Designing a minibinder against the small subunit of a phage terminase

This site asks one small protein to handle two kinds of chemistry. Helices bearing methionine and leucine, bordered by charges of both signs, lead into a tail crowded with aspartate and glutamate. A binder has to cover nonpolar surface without stranding the charged groups beside it. The target is the small subunit of a phage terminase, and the starting binder has four helices and 79 residues. Every structure and outcome here is a computational prediction, and none comes from an assay.

Target sequence: MQNPELSAEIERLKKEFPGADENKMRALEGLIEQAACERIYLRRLNQQALISGLVKIHPDNPQIQQTLPVSGEIAKHSAALTNIMDKLMKHLAVDMDDEEDGLSDYE

Starting binder: SPDYSEDEVYAEVLRAAREVYAERGGGDAKEIAREAARRVRERARERGEYSDRFLRRARRFFKPFAKPKPEILDIMLTN

Computed backbone of the complex, before any changes:
């Protein structure tokens, strides 16, 4: 994988787990790579949507509309990203459970 | 169940964060997480509906958001 944008996203997400040992990072690596890919896909899709719009509106009757394929792809990849980020968030919370106890301002 | 599952704790924490995000029309993820944590704690104490274990676990889900760069929360709140 030779995409510098993807590599930068992967490294950015890895920084959220600074205390993870090698075994933990190996277990998370697939999720991190998937999340990075989904973010890049969504960036590209949103850029395309700025050009095409999300729907095609009939010029003579605005009530007649047709969804464009980019609309469905954005929804699919947004849902996928949400699912991946939920998993990463749960792993991050567990990692901090034993190390940063005692932030009393939340009690 | 006398104790909530991890998914139930997470869902309550995330729900509160999304409520704050919606009310403010966006904002800093760290500040949103702090207000969300306050609400979860207040709701639990006022209603007697959550155990001390639930409150300690919910606090743990907010700890990553106190970091200077809470990238994961930013993505979750903006996606």
């Amino acid at each position: 994988m030779q995409n510098p944008e993807l590599s930068a996203e992967i490294e950015r997400l890895k920084k959220e787990f600074p205390g993870a040992d090698e075994n933990k990072m190996r277990a998370l690596e697939g999720l991190i790579e998937q999340a990075a890919c989904e973010r890049i896909y969504l960036r590209r899709l949103n850029q395309q949507a700025l050009i095409s719009g999300l729907v095609k509106i009939h010029p003579d009757n605005p009530q007649i509309q047709q969804t464009l394929p980019v609309s469905g792809e954005i929804a699919k990849h947004s849902a996928a990203l949400t699912n991946i980020m939920d998993k990463l968030m749960k792993h991050l919370a567990v990692d901090m459970d034993d190390e940063e106890d005692g932030l009393s301002d939340y009690e | 169940s006398p104790d909530y599952s991890e998914d139930e704790v997470y869902a309550e924490v995330l729900r509160a964060a999304r409520e704050v995000y919606a009310e403010r029309g966006g904002g800093d993820a760290k500040e949103i997480a702090r207000e969300a944590a306050r609400r979860v704690r207040e709701r639990a104490r006022e209603r007697g509906e959550y155990s001390d274990r639930f409150l300690r676990r919910a606090r743990r889900f907010f700890k990553p958001f106190a970091k200077p760069k809470p990238e994961i929360l930013d993505i979750m709140l903006t996606n």

Each design adds mutations to the running best, which is initially the starting binder. Mutations are always in the binder.

Applied to the running best, F65→L/N79→Q is predicted to disfavor binding. In the starting binder, F65 rests against target M89, and N79 hydrogen-bonds to target S78 and T82. Leucine offers less surface than phenylalanine, and glutamine moves the amide outward. The variant has no reliable modelled pose, so neither change can be singled out, and both are dropped.

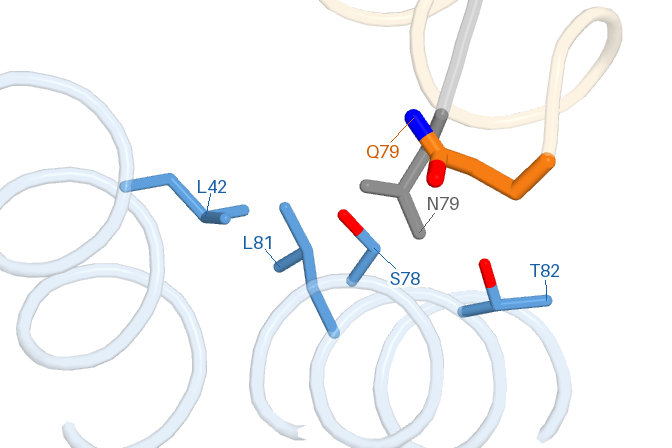
N79→Q is shown near target S78, L81 and T82, with the old side chain gray, the new one orange and target residues blue. Dashes in these pictures mark polar contacts in a single prediction; a bond that most other predictions lack is treated as absent in the text.

Modelling R59→K/P64→K/K69→Y/P70→Y suggests poorer binding to the target. Binder R59 pairs with target D101 and E107, P64 lies against target L92 and M96, and K69 and P70 only graze target E16. The new contacts are uncertain, but lysine at 64 would bring a charge to a nonpolar surface, a plausible cost. The starting binder stays.

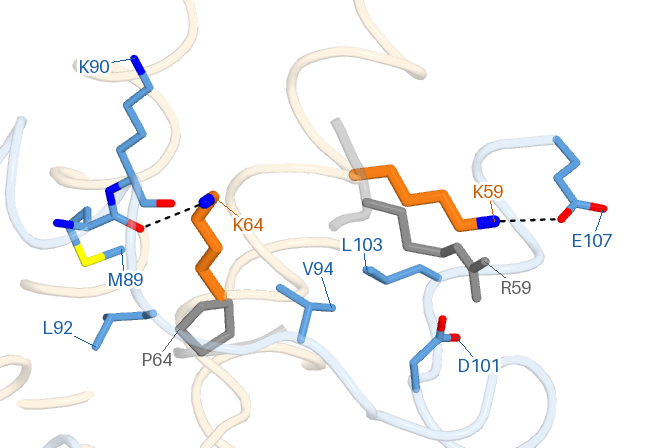
R59→K and P64→K are shown with target M89, L92, D101 and E107.

With Y10→E/R59→N/K63→Y/N79→T in place, the target is predicted to be engaged worse than by the running best. Binder Y10 hydrogen-bonds to target D86 and covers M89 and K90, so glutamate there could set one acid against another. The mutations at 59 and 63 also remove positive charge facing the acidic tail. These are inferences, since no dependable pose emerges, and the set is discarded.

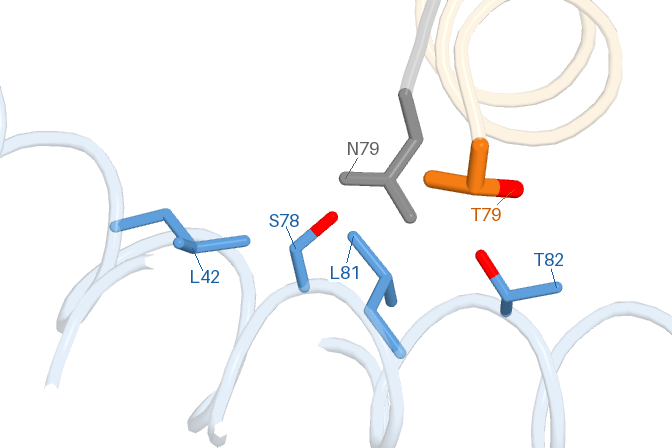
N79→T is shown near target S78, L81 and T82, with the variant laid onto the earlier design's pose.

Carrying F65→M/N79→S, the binder is expected to bind worse than the running best. Methionine replaces the ring that meets target M89 with a flexible chain, and serine shortens the reach toward target S78 and T82. Both replacements of F65 have now fared worse without a settled pose, though each came with a change at 79. Neither mutation is kept.

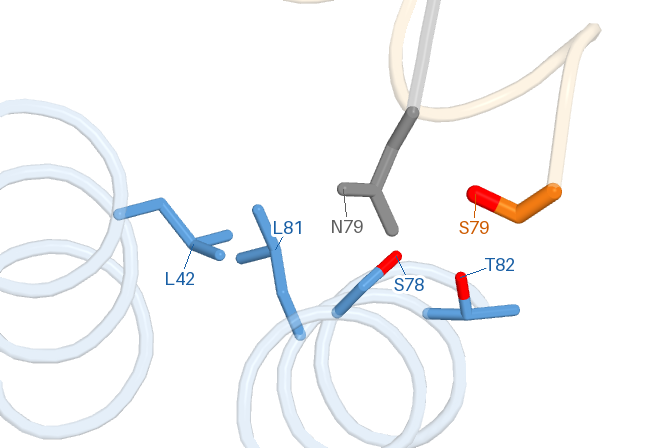
N79→S is shown near target S78, L81 and T82, overlaid on the earlier design's pose.

The predicted binding outlook for Y10→N/R60→K/A66→L/K69→Y is likely negative. Asparagine lacks the ring that binder Y10 lays over target M89 and K90. Lysine keeps the charge of R60, which pairs with target D97, while positions 66 and 69 start with only marginal contact. The lost ring is a reasonable suspect, but the variant cannot be placed with confidence and is set aside.

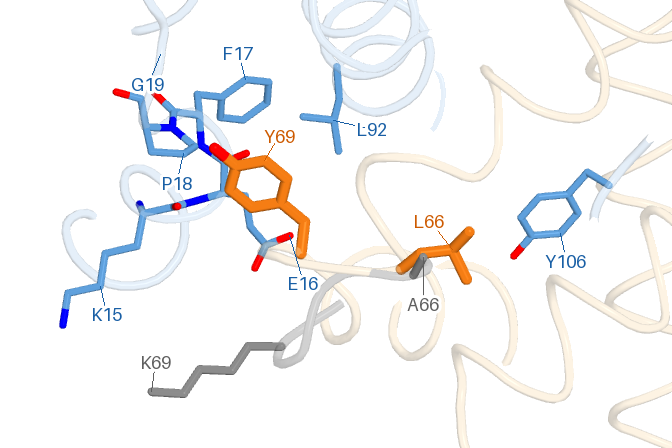
K69→Y and A66→L are shown with target E16, F17 and Y106, overlaid on the earlier design's pose.

In the R34→T/K63→Y/A66→M/I75→D variant, predicted recognition of the target is poorer than in the running best. Binder R34 lies against target Y106, K63 against M96 and L103, and I75 against R39 and M85. Aspartate at 75 might pair with the arginine, but would sit poorly beside the methionine. No trustworthy pose is available to test that idea, and the starting binder remains.

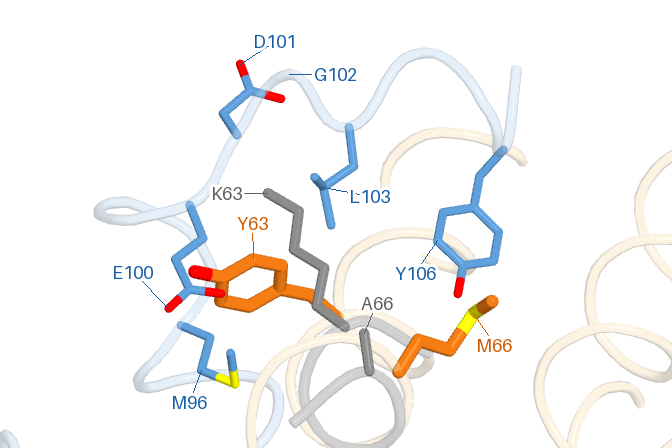
K63→Y and A66→M are shown with target M96, D101, L103 and Y106, overlaid on the earlier design's pose.

Applied to the running best, P64→L/P68→L is predicted to favor binding strongly. L64 keeps the proline's contacts with target L92 and M96 and adds M89 and A93. L68 reaches target M89, where P68 had no steady partner. Elsewhere, binder R60 gains a salt bridge to target D98, while R59 loses its bridge to E107. The leucines probably cover the nonpolar patch more fully, and removing a proline may also steady helix 3. Both are carried forward.

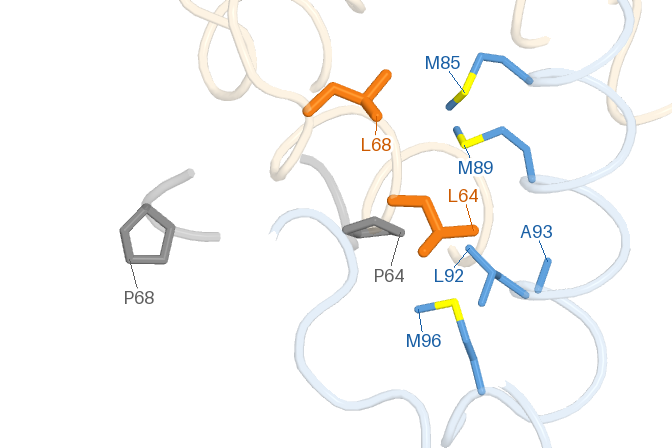
P64→L and P68→L are shown with target M85, M89, L92, A93 and M96.

Modelling I75→V/N79→Q suggests better binding to the target. In the running best, binder I75 now touches target L81, and the smaller valine meets both L81 and S78. Q79 stays against target S78 and T82 but gives up the asparagine's hydrogen bond to T82. Helix 4 may sit more comfortably, although the contacts do not clearly explain the gain. The pair joins the running best, showing that glutamine at 79 is acceptable in this setting.

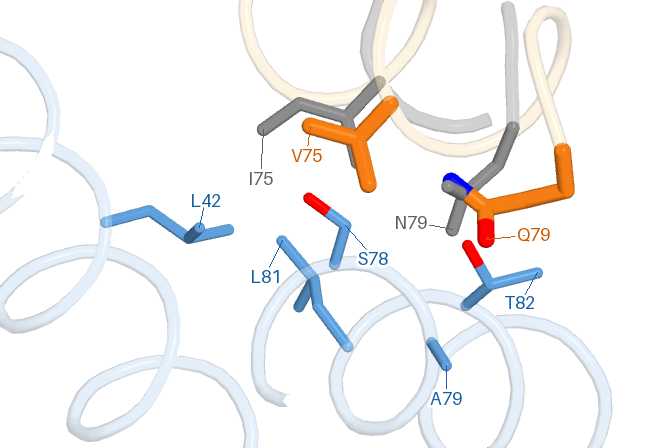
I75→V and N79→Q are shown with target S78, L81 and T82.

With L55→G/K69→P/P70→R/E71→D in place, the target is predicted to be engaged better than by the running best. Position 69 moves from target E16 to F17, whose ring suits a nonpolar proline, and binder L68 now reaches F17 too. D71 keeps the salt bridge to target R39 and exchanges R43 for R12, despite coming close to the like-charged E9. Binder K63 gains bridges to target D97 and D101. Positions 55 and 70 have no steady contact before or after. All four mutations are kept, with the credit undivided.

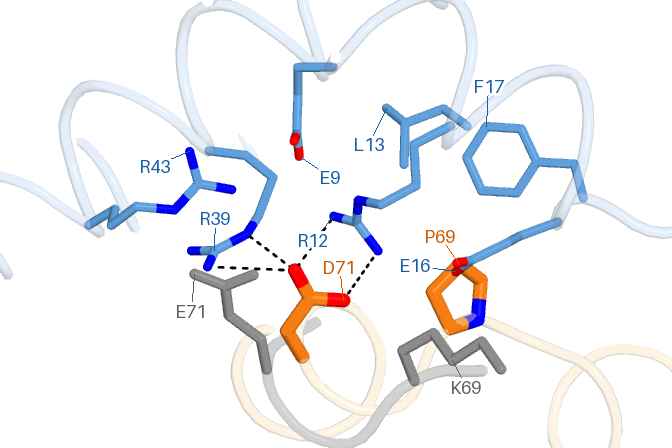
E71→D and K69→P are shown with target E9, R12, E16, F17 and R39.

Carrying F62→Y/A66→Y, the binder is expected to bind like the running best. Y62 makes fuller contact with target L103, and Y66 hydrogen-bonds to target D101, which alanine cannot do. However, binder K63 loses its salt bridge to D101 and F61 loses contact with target M89. The gains and losses may simply cancel, and the tyrosines are not adopted.

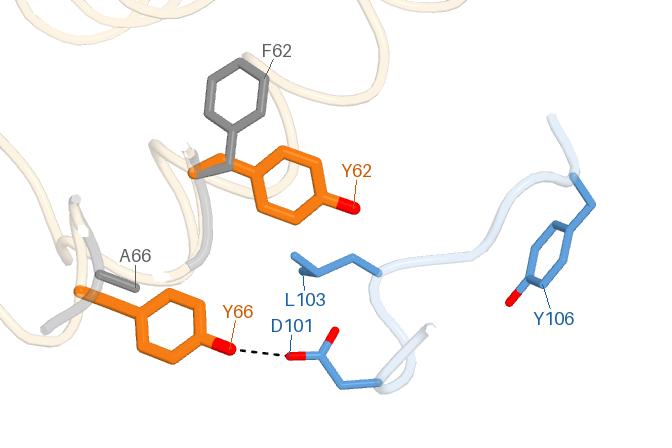
F62→Y and A66→Y are shown with target D101, L103 and Y106.

The predicted binding outlook for F61→Q/F62→L/K63→H/P69→Y is strongly negative. Binder F61 covers target M89, K90 and A93, while K63 bridges to D97 and D101 and hydrogen-bonds to the tail's backbone. A polar glutamine and a shorter, mostly neutral histidine are unlikely to replace those interactions. P69's fit against target F17 is also at stake. Without a credible pose the blame cannot be apportioned, and all are dropped.

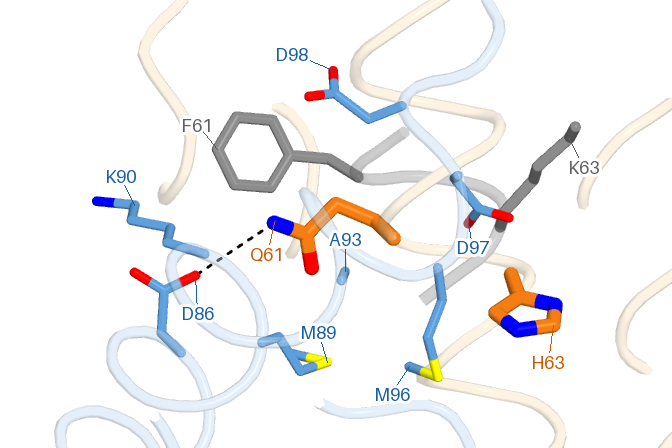
K63→H and F61→Q are shown with target M89, K90, A93, M96 and D97.

In the L14→F/D71→R variant, predicted recognition of the target is far poorer than in the running best. Arginine at 71 would face target R12 and R39 with their own charge, turning salt bridges into likely repulsion. Binder L14 only brushes target D86, but a bulkier residue there could also disturb the fit. The variant finds no convincing pose and is discarded.

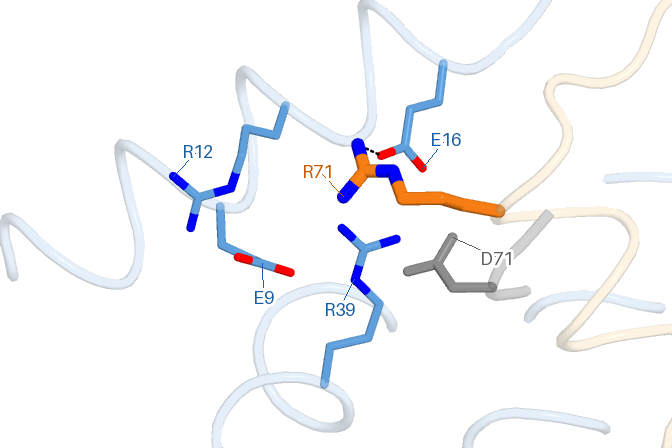
D71→R is shown with target E9, R12, E16 and R39.

Applied to the running best, D7→E/Q79→S is predicted to be binding-neutral. Binder E7 preserves the salt bridge to target K90 and also lies against that lysine, while Y10 loses touch with it. S79 lets go of target S78 and T82. Either acid seems to serve at 7, and the terminal contact appears dispensable here. The running best is unchanged.

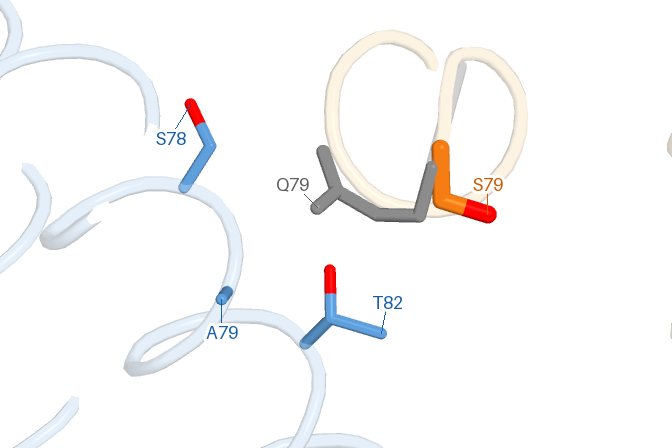
Q79→S is shown with target S78, A79 and T82.

Modelling K67→N/L68→S suggests unchanged binding to the target. N67 keeps target P18 but loses M96. S68 gives up the leucine's contacts with target F17 and M85 and only skims M89, while binder R59 and R60 rearrange their contacts. This tolerance hints that L64 mattered more than L68 in the earlier gain, though the surroundings have since changed. Neither mutation is kept.

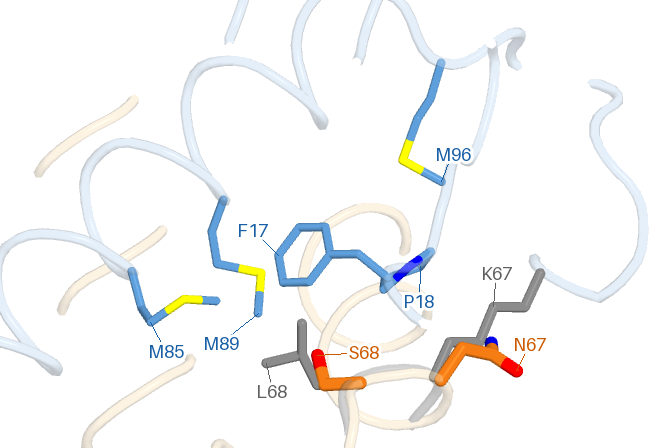
L68→S and K67→N are shown with target F17, P18, M85, M89 and M96.

With Y10→F/L64→V/K67→S/P69→A in place, the target is predicted to be engaged worse than by the running best. F10 keeps the ring contacts but loses the hydrogen bond to target D86. V64 holds target M89 and M96 and gains F17, but no longer reaches P18, L92 or A93. S67 leaves target P18 and M96, and A69 trades F17 for a backbone hydrogen bond to E16. Thinner nonpolar coverage and the missing hydroxyl could both contribute, and the set is dropped.

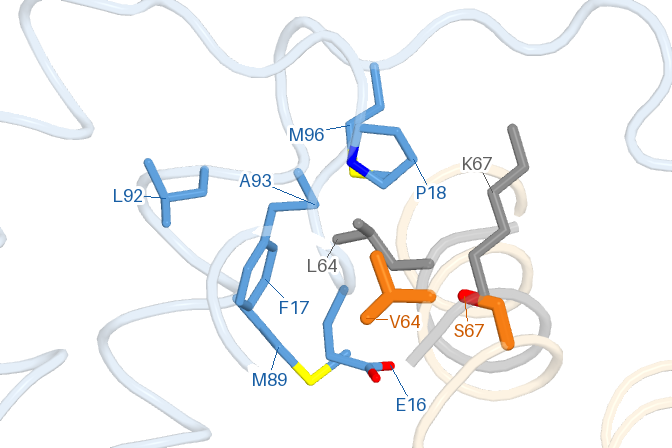
L64→V and K67→S are shown with target F17, P18, M89, L92, A93 and M96.

Carrying E35→A/V75→T, the binder is expected to bind like the running best. Position 35 has no steady target contact in either form. Threonine has nearly the shape of valine and meets the same target S78 and L81, suggesting that size matters more than polarity at 75. Binder K63 loses its bridge to target D101 without evident cost. The running best stands.

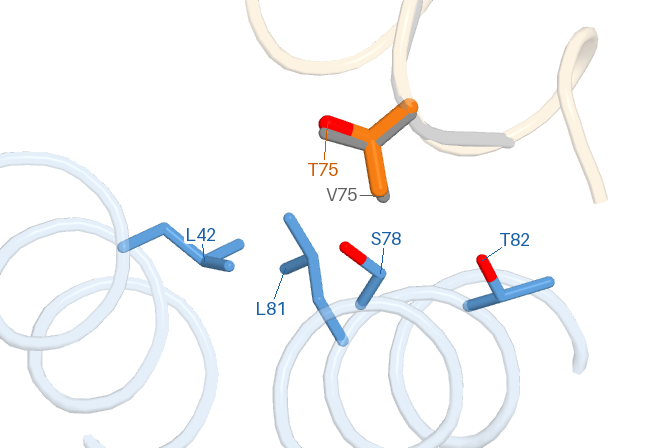
V75→T is shown with target S78, L81 and T82.

The predicted binding outlook for Y10→F/R60→F is strongly negative. F10 again lacks the hydrogen bond to target D86, and here also loses K90. F60 touches target L92, A93 and M96 but cannot reproduce the arginine's salt bridge to D98 or its hydrogen bond to the M96 backbone. Binder R56 and R59 lose their hold on D98 too. Weaker anchoring of the tail is a plausible cause, though Y10→F may share responsibility. Neither is kept.

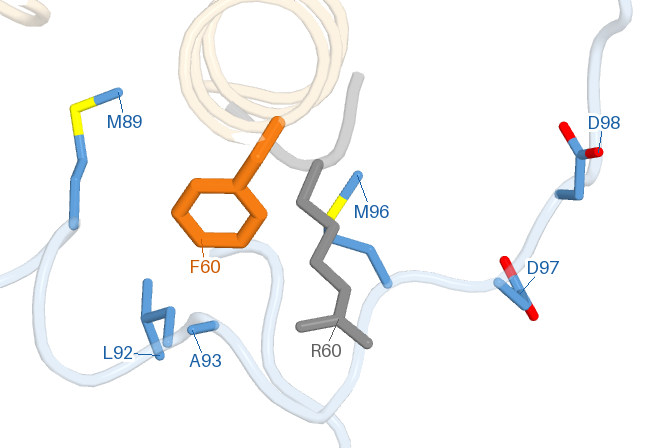
R60→F is shown with target L92, A93, M96, D97 and D98.

The best design overall carries L55→G/P64→L/P68→L/K69→P/P70→R/E71→D/I75→V/N79→Q. It is predicted to bind far better than the starting binder, and its interface is modelled with confidence.

Final binder: SPDYSEDEVYAEVLRAAREVYAERGGGDAKEIAREAARRVRERARERGEYSDRFGRRARRFFKLFAKLPRDILDVMLTQ

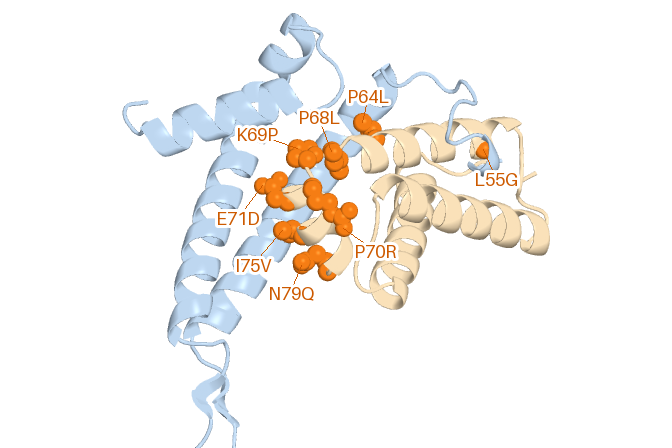
The whole final complex is shown with the target pale blue, the binder pale orange and the side chains that differ from the start as orange spheres.

The predictions favor a nonpolar center over target F17, M85, M89, L92, A93 and M96. Binder L64 has the reach for this patch, supported by F61, F65, P69, I72 and M76, and Y10 adds a ring with a hydroxyl for target D86. Around that center they favor complementary charge: basic residues at binder 56, 59, 60 and 63 for the acidic tail, an acid at 71 for target R12 and R39, and another at 7 for target K90. A small branched residue suits 75, while 62, 66, 67, 68 and 79 show some tolerance.

The predictions argue against a charged or shortened side chain at 64, a positive charge at 71, replacing the phenylalanines at 61 and 65, removing the hydroxyl at 10, and losing the charge at 60 or 63. Each of these appeared only alongside other mutations, so every one remains an inference worth testing alone.